# Mutating an antibody Fv against a Parabasalia ubiquitin family protein

The target is a ubiquitin family protein from Parabasalia, possibly a single domain of it: MDNLDNQNTQVKEDGQEDGAGTINITITDPQGDEVLFKIKRTAKMRRLFSAYCKRMSVDPDSMRFFHQGERINDDDTPDSLVLKDGAKIDAFVRQVAGAF

The starting Fv, numbered sequentially along each chain: VH: QVQLKQSDAELVKPGASVKISCKASGYTFPNNAMHWVKQKPEQGLDWIGYIRIVNGSAKYNEKFKDKVTLTADKSSSTASMHLNSLTSEDSAVYFCKRWYNNGYYWGQGTTLTVSS VL: DILMTQSHKFMSTSVGDRVSITCKASQDVSNQLAWYQQKPGRSPKVLIYSATNRHTGVPDRFTGSGSGTDFTLTISNVQSEDLTDYFCQQSFGWPETFGVGTKLELK

Predicted starting complex, target first:
Amino acid sequence: MDNLDNQNTQVKEDGQEDGAGTINITITDPQGDEVLFKIKRTAKMRRLFSAYCKRMSVDPDSMRFFHQGERINDDDTPDSLVLKDGAKIDAFVRQVAGAF
Amino acid sequence: QVQLKQSDAELVKPGASVKISCKASGYTFPNNAMHWVKQKPEQGLDWIGYIRIVNGSAKYNEKFKDKVTLTADKSSSTASMHLNSLTSEDSAVYFCKRWYNNGYYWGQGTTLTVSS
Amino acid sequence: DILMTQSHKFMSTSVGDRVSITCKASQDVSNQLAWYQQKPGRSPKVLIYSATNRHTGVPDRFTGSGSGTDFTLTISNVQSEDLTDYFCQQSFGWPETFGVGTKLELK
């Protein structure tokens, strides 16, 4: 009965249409929920993460994002990470232990 | 076959600066950060930071930000670590490491000895 | 910083035994944990990535288990070449941090 259509979201670049230079990226949370994004290969990952956090109604500062076990920096791009079309990114909640 | 080859051991005097390099060889996809790790004998390992060879962007462990500068040359697939104002506390083996496919691969290590 | 604790700096065992080396994180690191073997004078060699996955070419007597904060490397049927150092590493947070290591020695 679950409908996955609600998890598809596109991140648009200024002045860009779908076509050459974009890739599809899936962001998955620990519960297995997936959201699909399309993003230009030169766009900063912070734009993708901001779109994800807005969609999920979470504070961007509470999230960490990983690709194949390596943490992604906000200033990375699909190109700097050498992502392939269909790349999967794992989203996790940042935990701050012992911040007393 | 990804291989990380580091520069030779260094023996230097206190107060000097040194550059340690790490070259990726074989077929490598330059898709991940080059990390640097310090290992002192009988002590733990310390993560120094990383640099992405593709664009030179770096992230530093706060405890090393005034000691270390990371650089990269993407045409040669070489990352370098510059250590300044050397003291005996900087004597250690320094490793580069890189995530590839399903784990971190490590260079052979570069021993730095700071001695009068 | 996320503290990685290996409670035993040294462990004694015999060839053929089963030994378990533990690593505890001070906060949840999900499955972003690796186990390494390091022989004297050598660079670390990855054994386990993502907490439970054996790296290519690593013998199946090496098994990783756990998630979150409590992790275990188990070596079944210990061989003489296994009598060396083992340490864990988390890559969930910056800075990445390491356990201080456990040296496996012959009884």

All structures and binding outcomes here are computed predictions, not measurements.

## Round 1

Q: What does VH P30→T do in CDR-H1?

A: Predicted affinity rises, and the variant becomes the parent sequence. Proline only grazes target V82, and threonine makes no lasting contact. Elsewhere, VH V54 now packs against target S80 and V82, and VH W99 against target E70, while VH Y50 loses its hydrogen bond to target N73. The benefit may be indirect, with the loss of proline letting nearby loops settle differently.

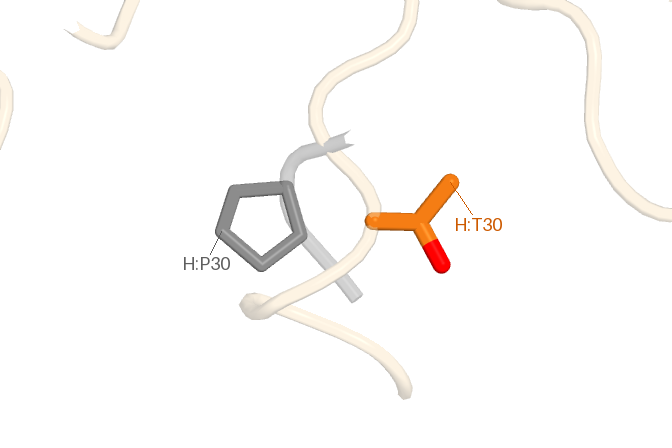
VH P30→T, old binder overlaid on the new pose, with the old side chain gray and the new one orange; target residues, blue in close-ups, are too distant to appear. Only one of the repeated predictions is pictured each time, with dashes for its possible hydrogen bonds; the text follows the consensus of the predictions, so the two can differ.

## Round 2

Q: How does VH Y104→H fare in CDR-H3?

A: It is a far poorer predicted binder and is dropped. Tyrosine hydrogen-bonds to E70 in a target loop, whereas the histidine variant cannot be placed with confidence. The shorter side chain may fail to reach the carboxylate or to fill tyrosine's space.

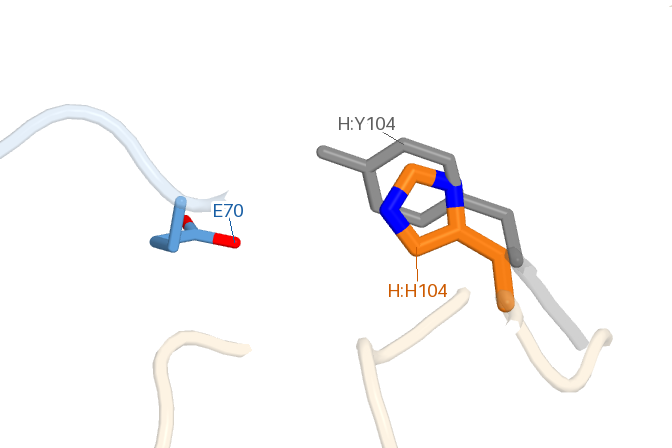
VH Y104→H with target E70.

## Round 3

Q: What follows from VL D28→E in CDR-L1?

A: Predicted affinity is essentially unchanged, so the parent sequence stays. Both acids rest against target Q95, and the extra methylene appears to add nothing.

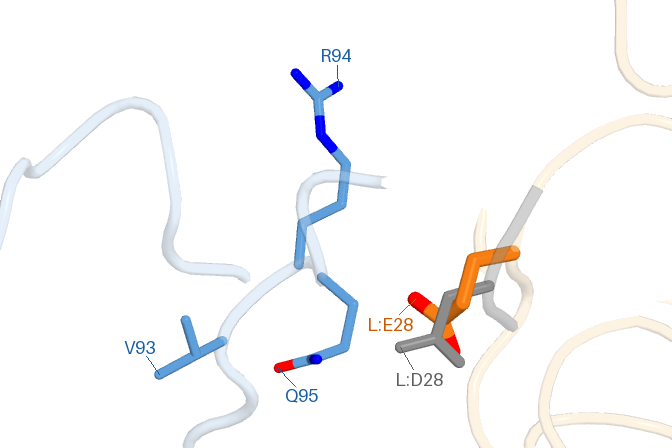
VL D28→E with target V93, R94 and Q95.

## Round 4

Q: What happens with VL F92→W in CDR-L3?

A: The variant is predicted to bind more tightly and is carried forward. Like phenylalanine, tryptophan lies against target R64, F66, F92 and R94 and hydrogen-bonds through its backbone to R64. It adds a backbone hydrogen bond to target R71. The larger ring plausibly suits this surface of aromatic rings and long arginine side chains.

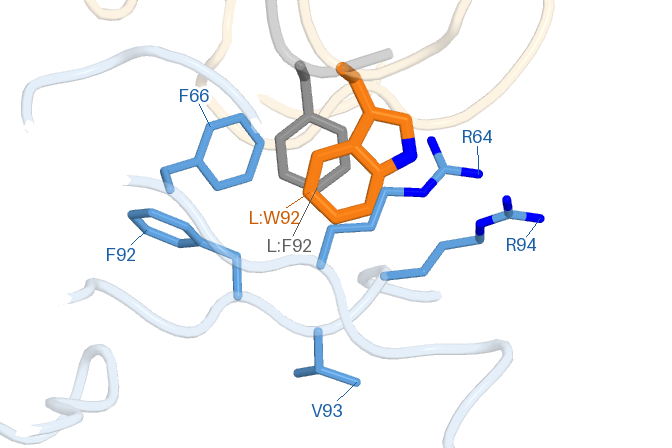
VL F92→W with target R64, F66, F92, V93 and R94.

## Round 5

Q: What is the effect of VH H35→R in CDR-H1?

A: Predicted affinity falls sharply, and the mutation is discarded. Histidine hydrogen-bonds to target E70, but with arginine no reliable pose emerges. Although its charge complements glutamate, arginine is probably too long for this position at the base of the loop.

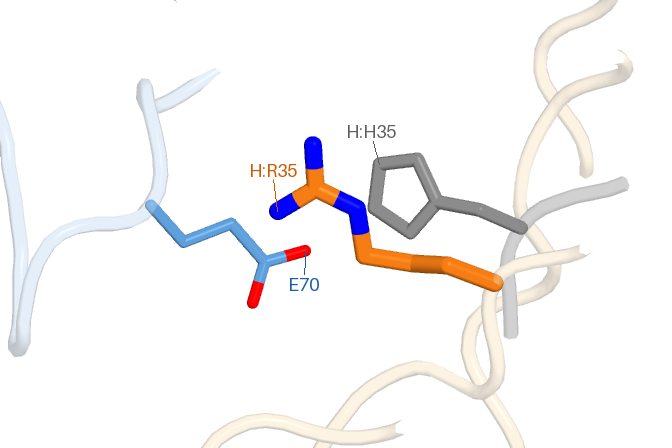
VH H35→R with target E70.

## Round 6

Q: How do VH V54→K and N55→D perform together in CDR-H2?

A: The pair is predicted to bind much more weakly, and neither is kept. In the parent sequence, VH V54 sits against target S80 and V82, while VH N55 just brushes S80. The variant's pose is uncertain. Placing two charges by a small, uncharged contact may be costly, but their effects cannot be separated.

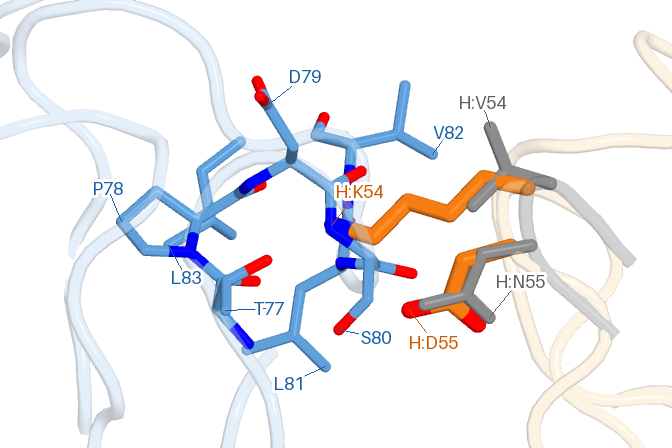
VH V54→K and N55→D, overlaid on the parent's pose, with target residues T77 to L83.

## Round 7

Q: What does VL Q27→W do in CDR-L1?

A: It is about as good a predicted binder as the parent sequence, which is retained. Glutamine skims target R94, while tryptophan packs against it, and VL D28 gains a hydrogen bond to the backbone of target V96. These added contacts bring no evident advantage.

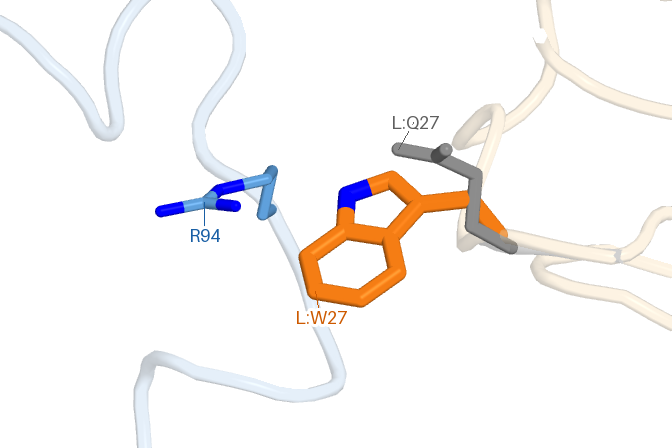
VL Q27→W with target R94.

## Round 8

Q: What comes of VL G93→V in CDR-L3?

A: Predicted affinity falls steeply, so glycine stays. Both residues make only glancing contact with target R64 and R71, which leaves the loss unexplained. One possibility is that the loop between VL W92 and W94 needs a backbone shape that valine adopts poorly.

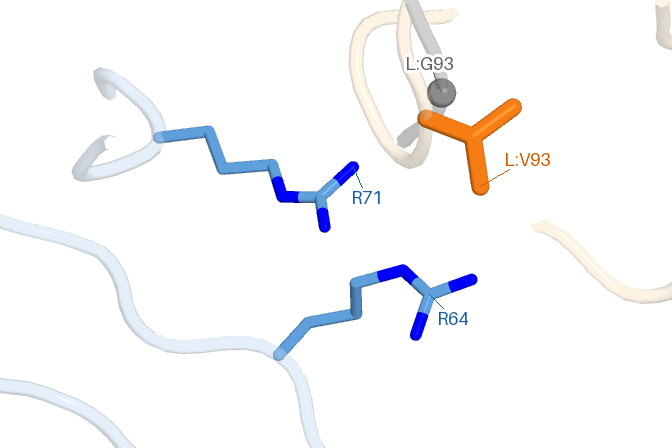
VL G93→V with target R64 and R71.

## Round 9

Q: How does VH R52→Y fare in CDR-H2?

A: The result is a much poorer predicted binder and is set aside. Arginine forms a salt bridge with D76 in a target loop. Neutral tyrosine cannot replace that charge pairing, which may be why the variant has no dependable pose.

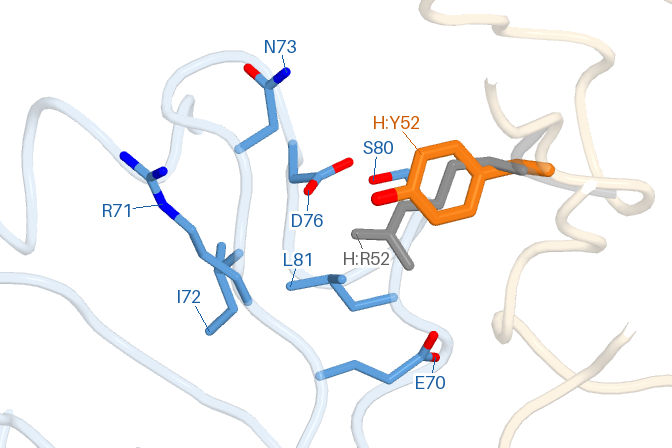
VH R52→Y, overlaid on the parent's pose, with target residues including N73, D76 and S80.

## Round 10

Q: What happens with VH Y50→I in CDR-H2?

A: The variant is predicted to bind more weakly and is not kept. Tyrosine hydrogen-bonds to target N73 in the parent's model, while isoleucine merely grazes target E70. VL W94 also loses contact with target I72. There are gains: VH H35 packs against target E70, VH R52 hydrogen-bonds to the backbone of target R71, and VL W92 meets target V93. They apparently do not make up for tyrosine's ring and hydroxyl.

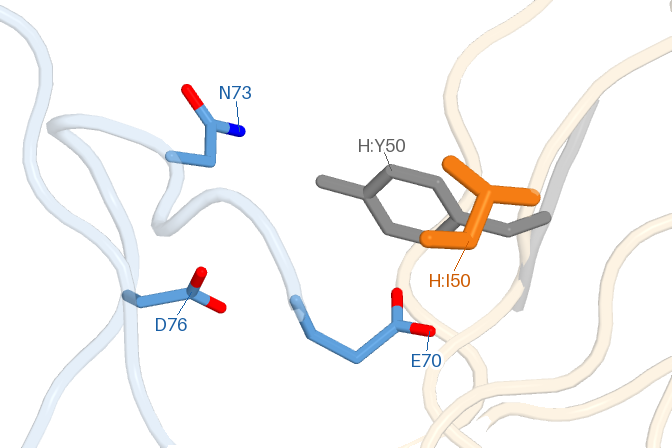
VH Y50→I with target E70, N73 and D76.

## Round 11

Q: What is the effect of VL S91→D in CDR-L3?

A: Predicted affinity falls a long way, and serine remains. Serine lightly touches target F66 and R71, and the aspartate variant cannot be positioned reliably. A carboxylate here may be partly buried, or too near target E70, though the contacts do not establish this.

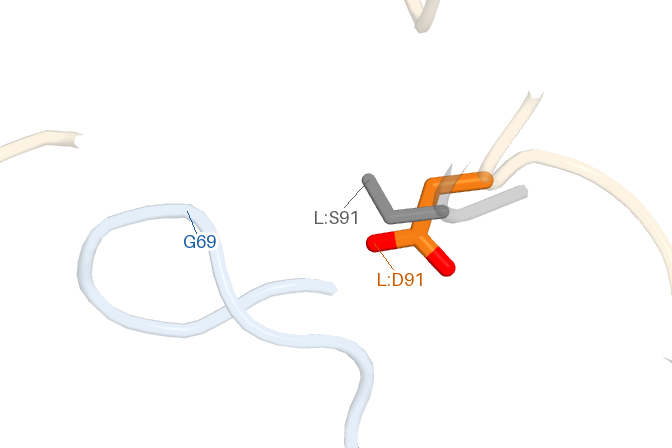
VL S91→D with target G69.

## Round 12

Q: What follows from VH Y50→T?

A: This is a poorer predicted binder, so the parent sequence stands. The bond to target N73 disappears, and threonine has no consistent target contact. As with isoleucine, VL W94 leaves target I72, while VH R52 gains the target R71 backbone and VL W92 gains target V93. Polar and nonpolar replacements both fall short, suggesting that tyrosine's size and reach matter.

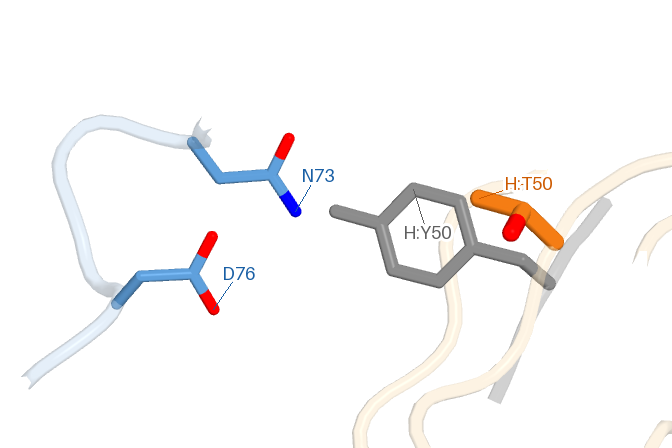
VH Y50→T with target N73 and D76.

## Round 13

Q: What does VH R52→I do?

A: The variant is predicted to bind far more weakly and is dropped. It gives up the salt bridge to target D76, and its placement is uncertain. Both an aromatic and an aliphatic replacement do badly, which points to a need for arginine's charge.

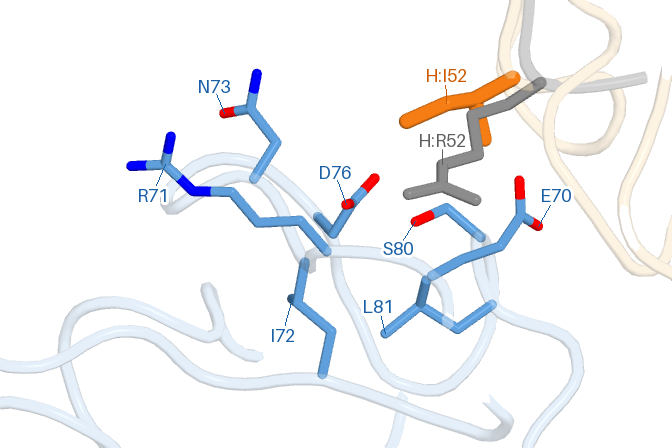
VH R52→I, overlaid on the parent's pose, with target residues including N73, D76 and S80.

## Round 14

Q: How do VH A33→I in CDR-H1 and VH W99→S in CDR-H3 perform together?

A: Predicted affinity rises, and both enter the parent sequence. Isoleucine packs against target E70, which alanine hardly reaches. Tryptophan covers target Q68, G69 and E70 and hydrogen-bonds to the Q68 backbone, whereas serine hydrogen-bonds to E70. The pair may fit that glutamate better, but neither mutation can be credited alone.

Meanwhile, VL W92 gains contact with target V93, VL W94 loses target I72, and VL E96 comes near the like-charged target E70. VH Y104 loses its bond to E70, so that bond is dispensable in this setting.

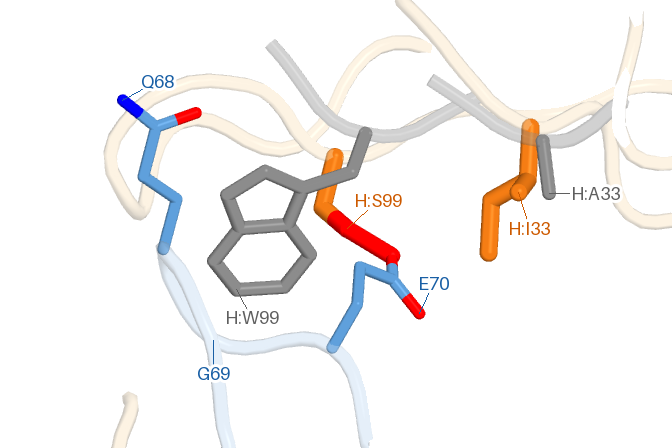
VH A33→I and W99→S with target Q68, G69 and E70.

## Round 15

Q: What comes of VH N102→Y in CDR-H3?

A: It makes a better predicted binder and is carried forward. Asparagine only brushes target Q68 and G69, while tyrosine packs against G69. Glycine leaves the loop backbone exposed, which probably suits a flat ring.

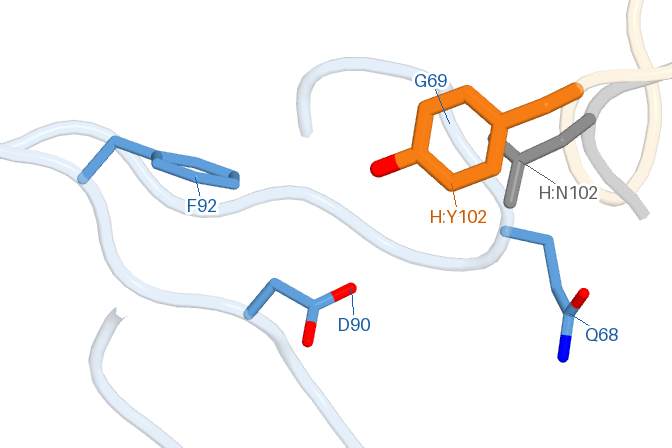
VH N102→Y with target Q68, G69, D90 and F92.

## Round 16

Q: How does VL S30→V fare in CDR-L1?

A: The variant is predicted to bind more tightly and is kept. Serine hydrogen-bonds to the backbone of target V93, while valine packs against target F92 and R94. Nonpolar contact with the ring and the arginine's aliphatic stem seems to be worth more than that bond.

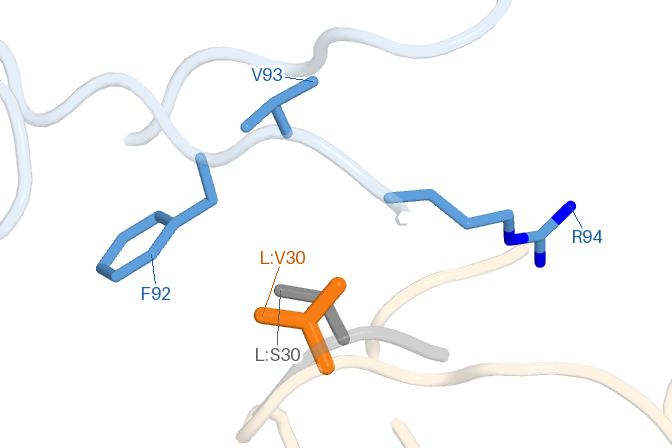
VL S30→V with target F92, V93 and R94.

## The resulting design

The best design combines VH P30→T, A33→I, W99→S and N102→Y with VL S30→V and F92→W. It is a far better predicted binder than the starting Fv, and its interface is modelled with confidence.

Its sequence: VH: QVQLKQSDAELVKPGASVKISCKASGYTFTNNIMHWVKQKPEQGLDWIGYIRIVNGSAKYNEKFKDKVTLTADKSSSTASMHLNSLTSEDSAVYFCKRSYNYGYYWGQGTTLTVSS VL: DILMTQSHKFMSTSVGDRVSITCKASQDVVNQLAWYQQKPGRSPKVLIYSATNRHTGVPDRFTGSGSGTDFTLTISNVQSEDLTDYFCQQSWGWPETFGVGTKLELK

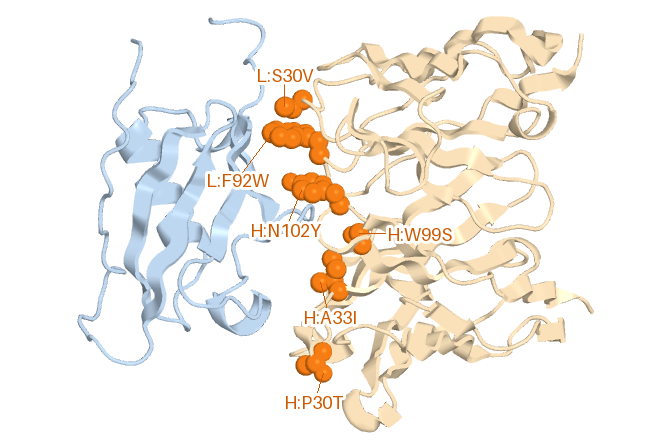
The whole final complex, with the target pale blue, the binder pale orange and the side chains that differ from the start as orange spheres.

## What this target wants from a binder

On the target surface formed by R64, F66, F92 and R94, the predictions favor a large aromatic at VL 92 and a small hydrophobic residue at VL 30. Beside them, VL Q32 meets target F66, and VL W94 meets target R71 and N73.

Around the target's Q68–E70 loop, they favor hydrogen bonds to E70 from VH H35 and S99, with VH I33 packing alongside (I33 and S99 were tested only together). An aromatic at VH 102 covers target G69. Target D76 is best matched by arginine at VH 52, and target S80 and V82 are served by the compact, nonpolar VH V54.

The predictions also favor keeping tyrosine at VH 50 and 104, although neither retains its hydrogen bond to the target in the final model. They argue against neutral residues at VH 52, arginine at VH 35, the lysine–aspartate pair at VH 54 and 55, and replacing the small VL S91 and G93 with aspartate and valine, respectively.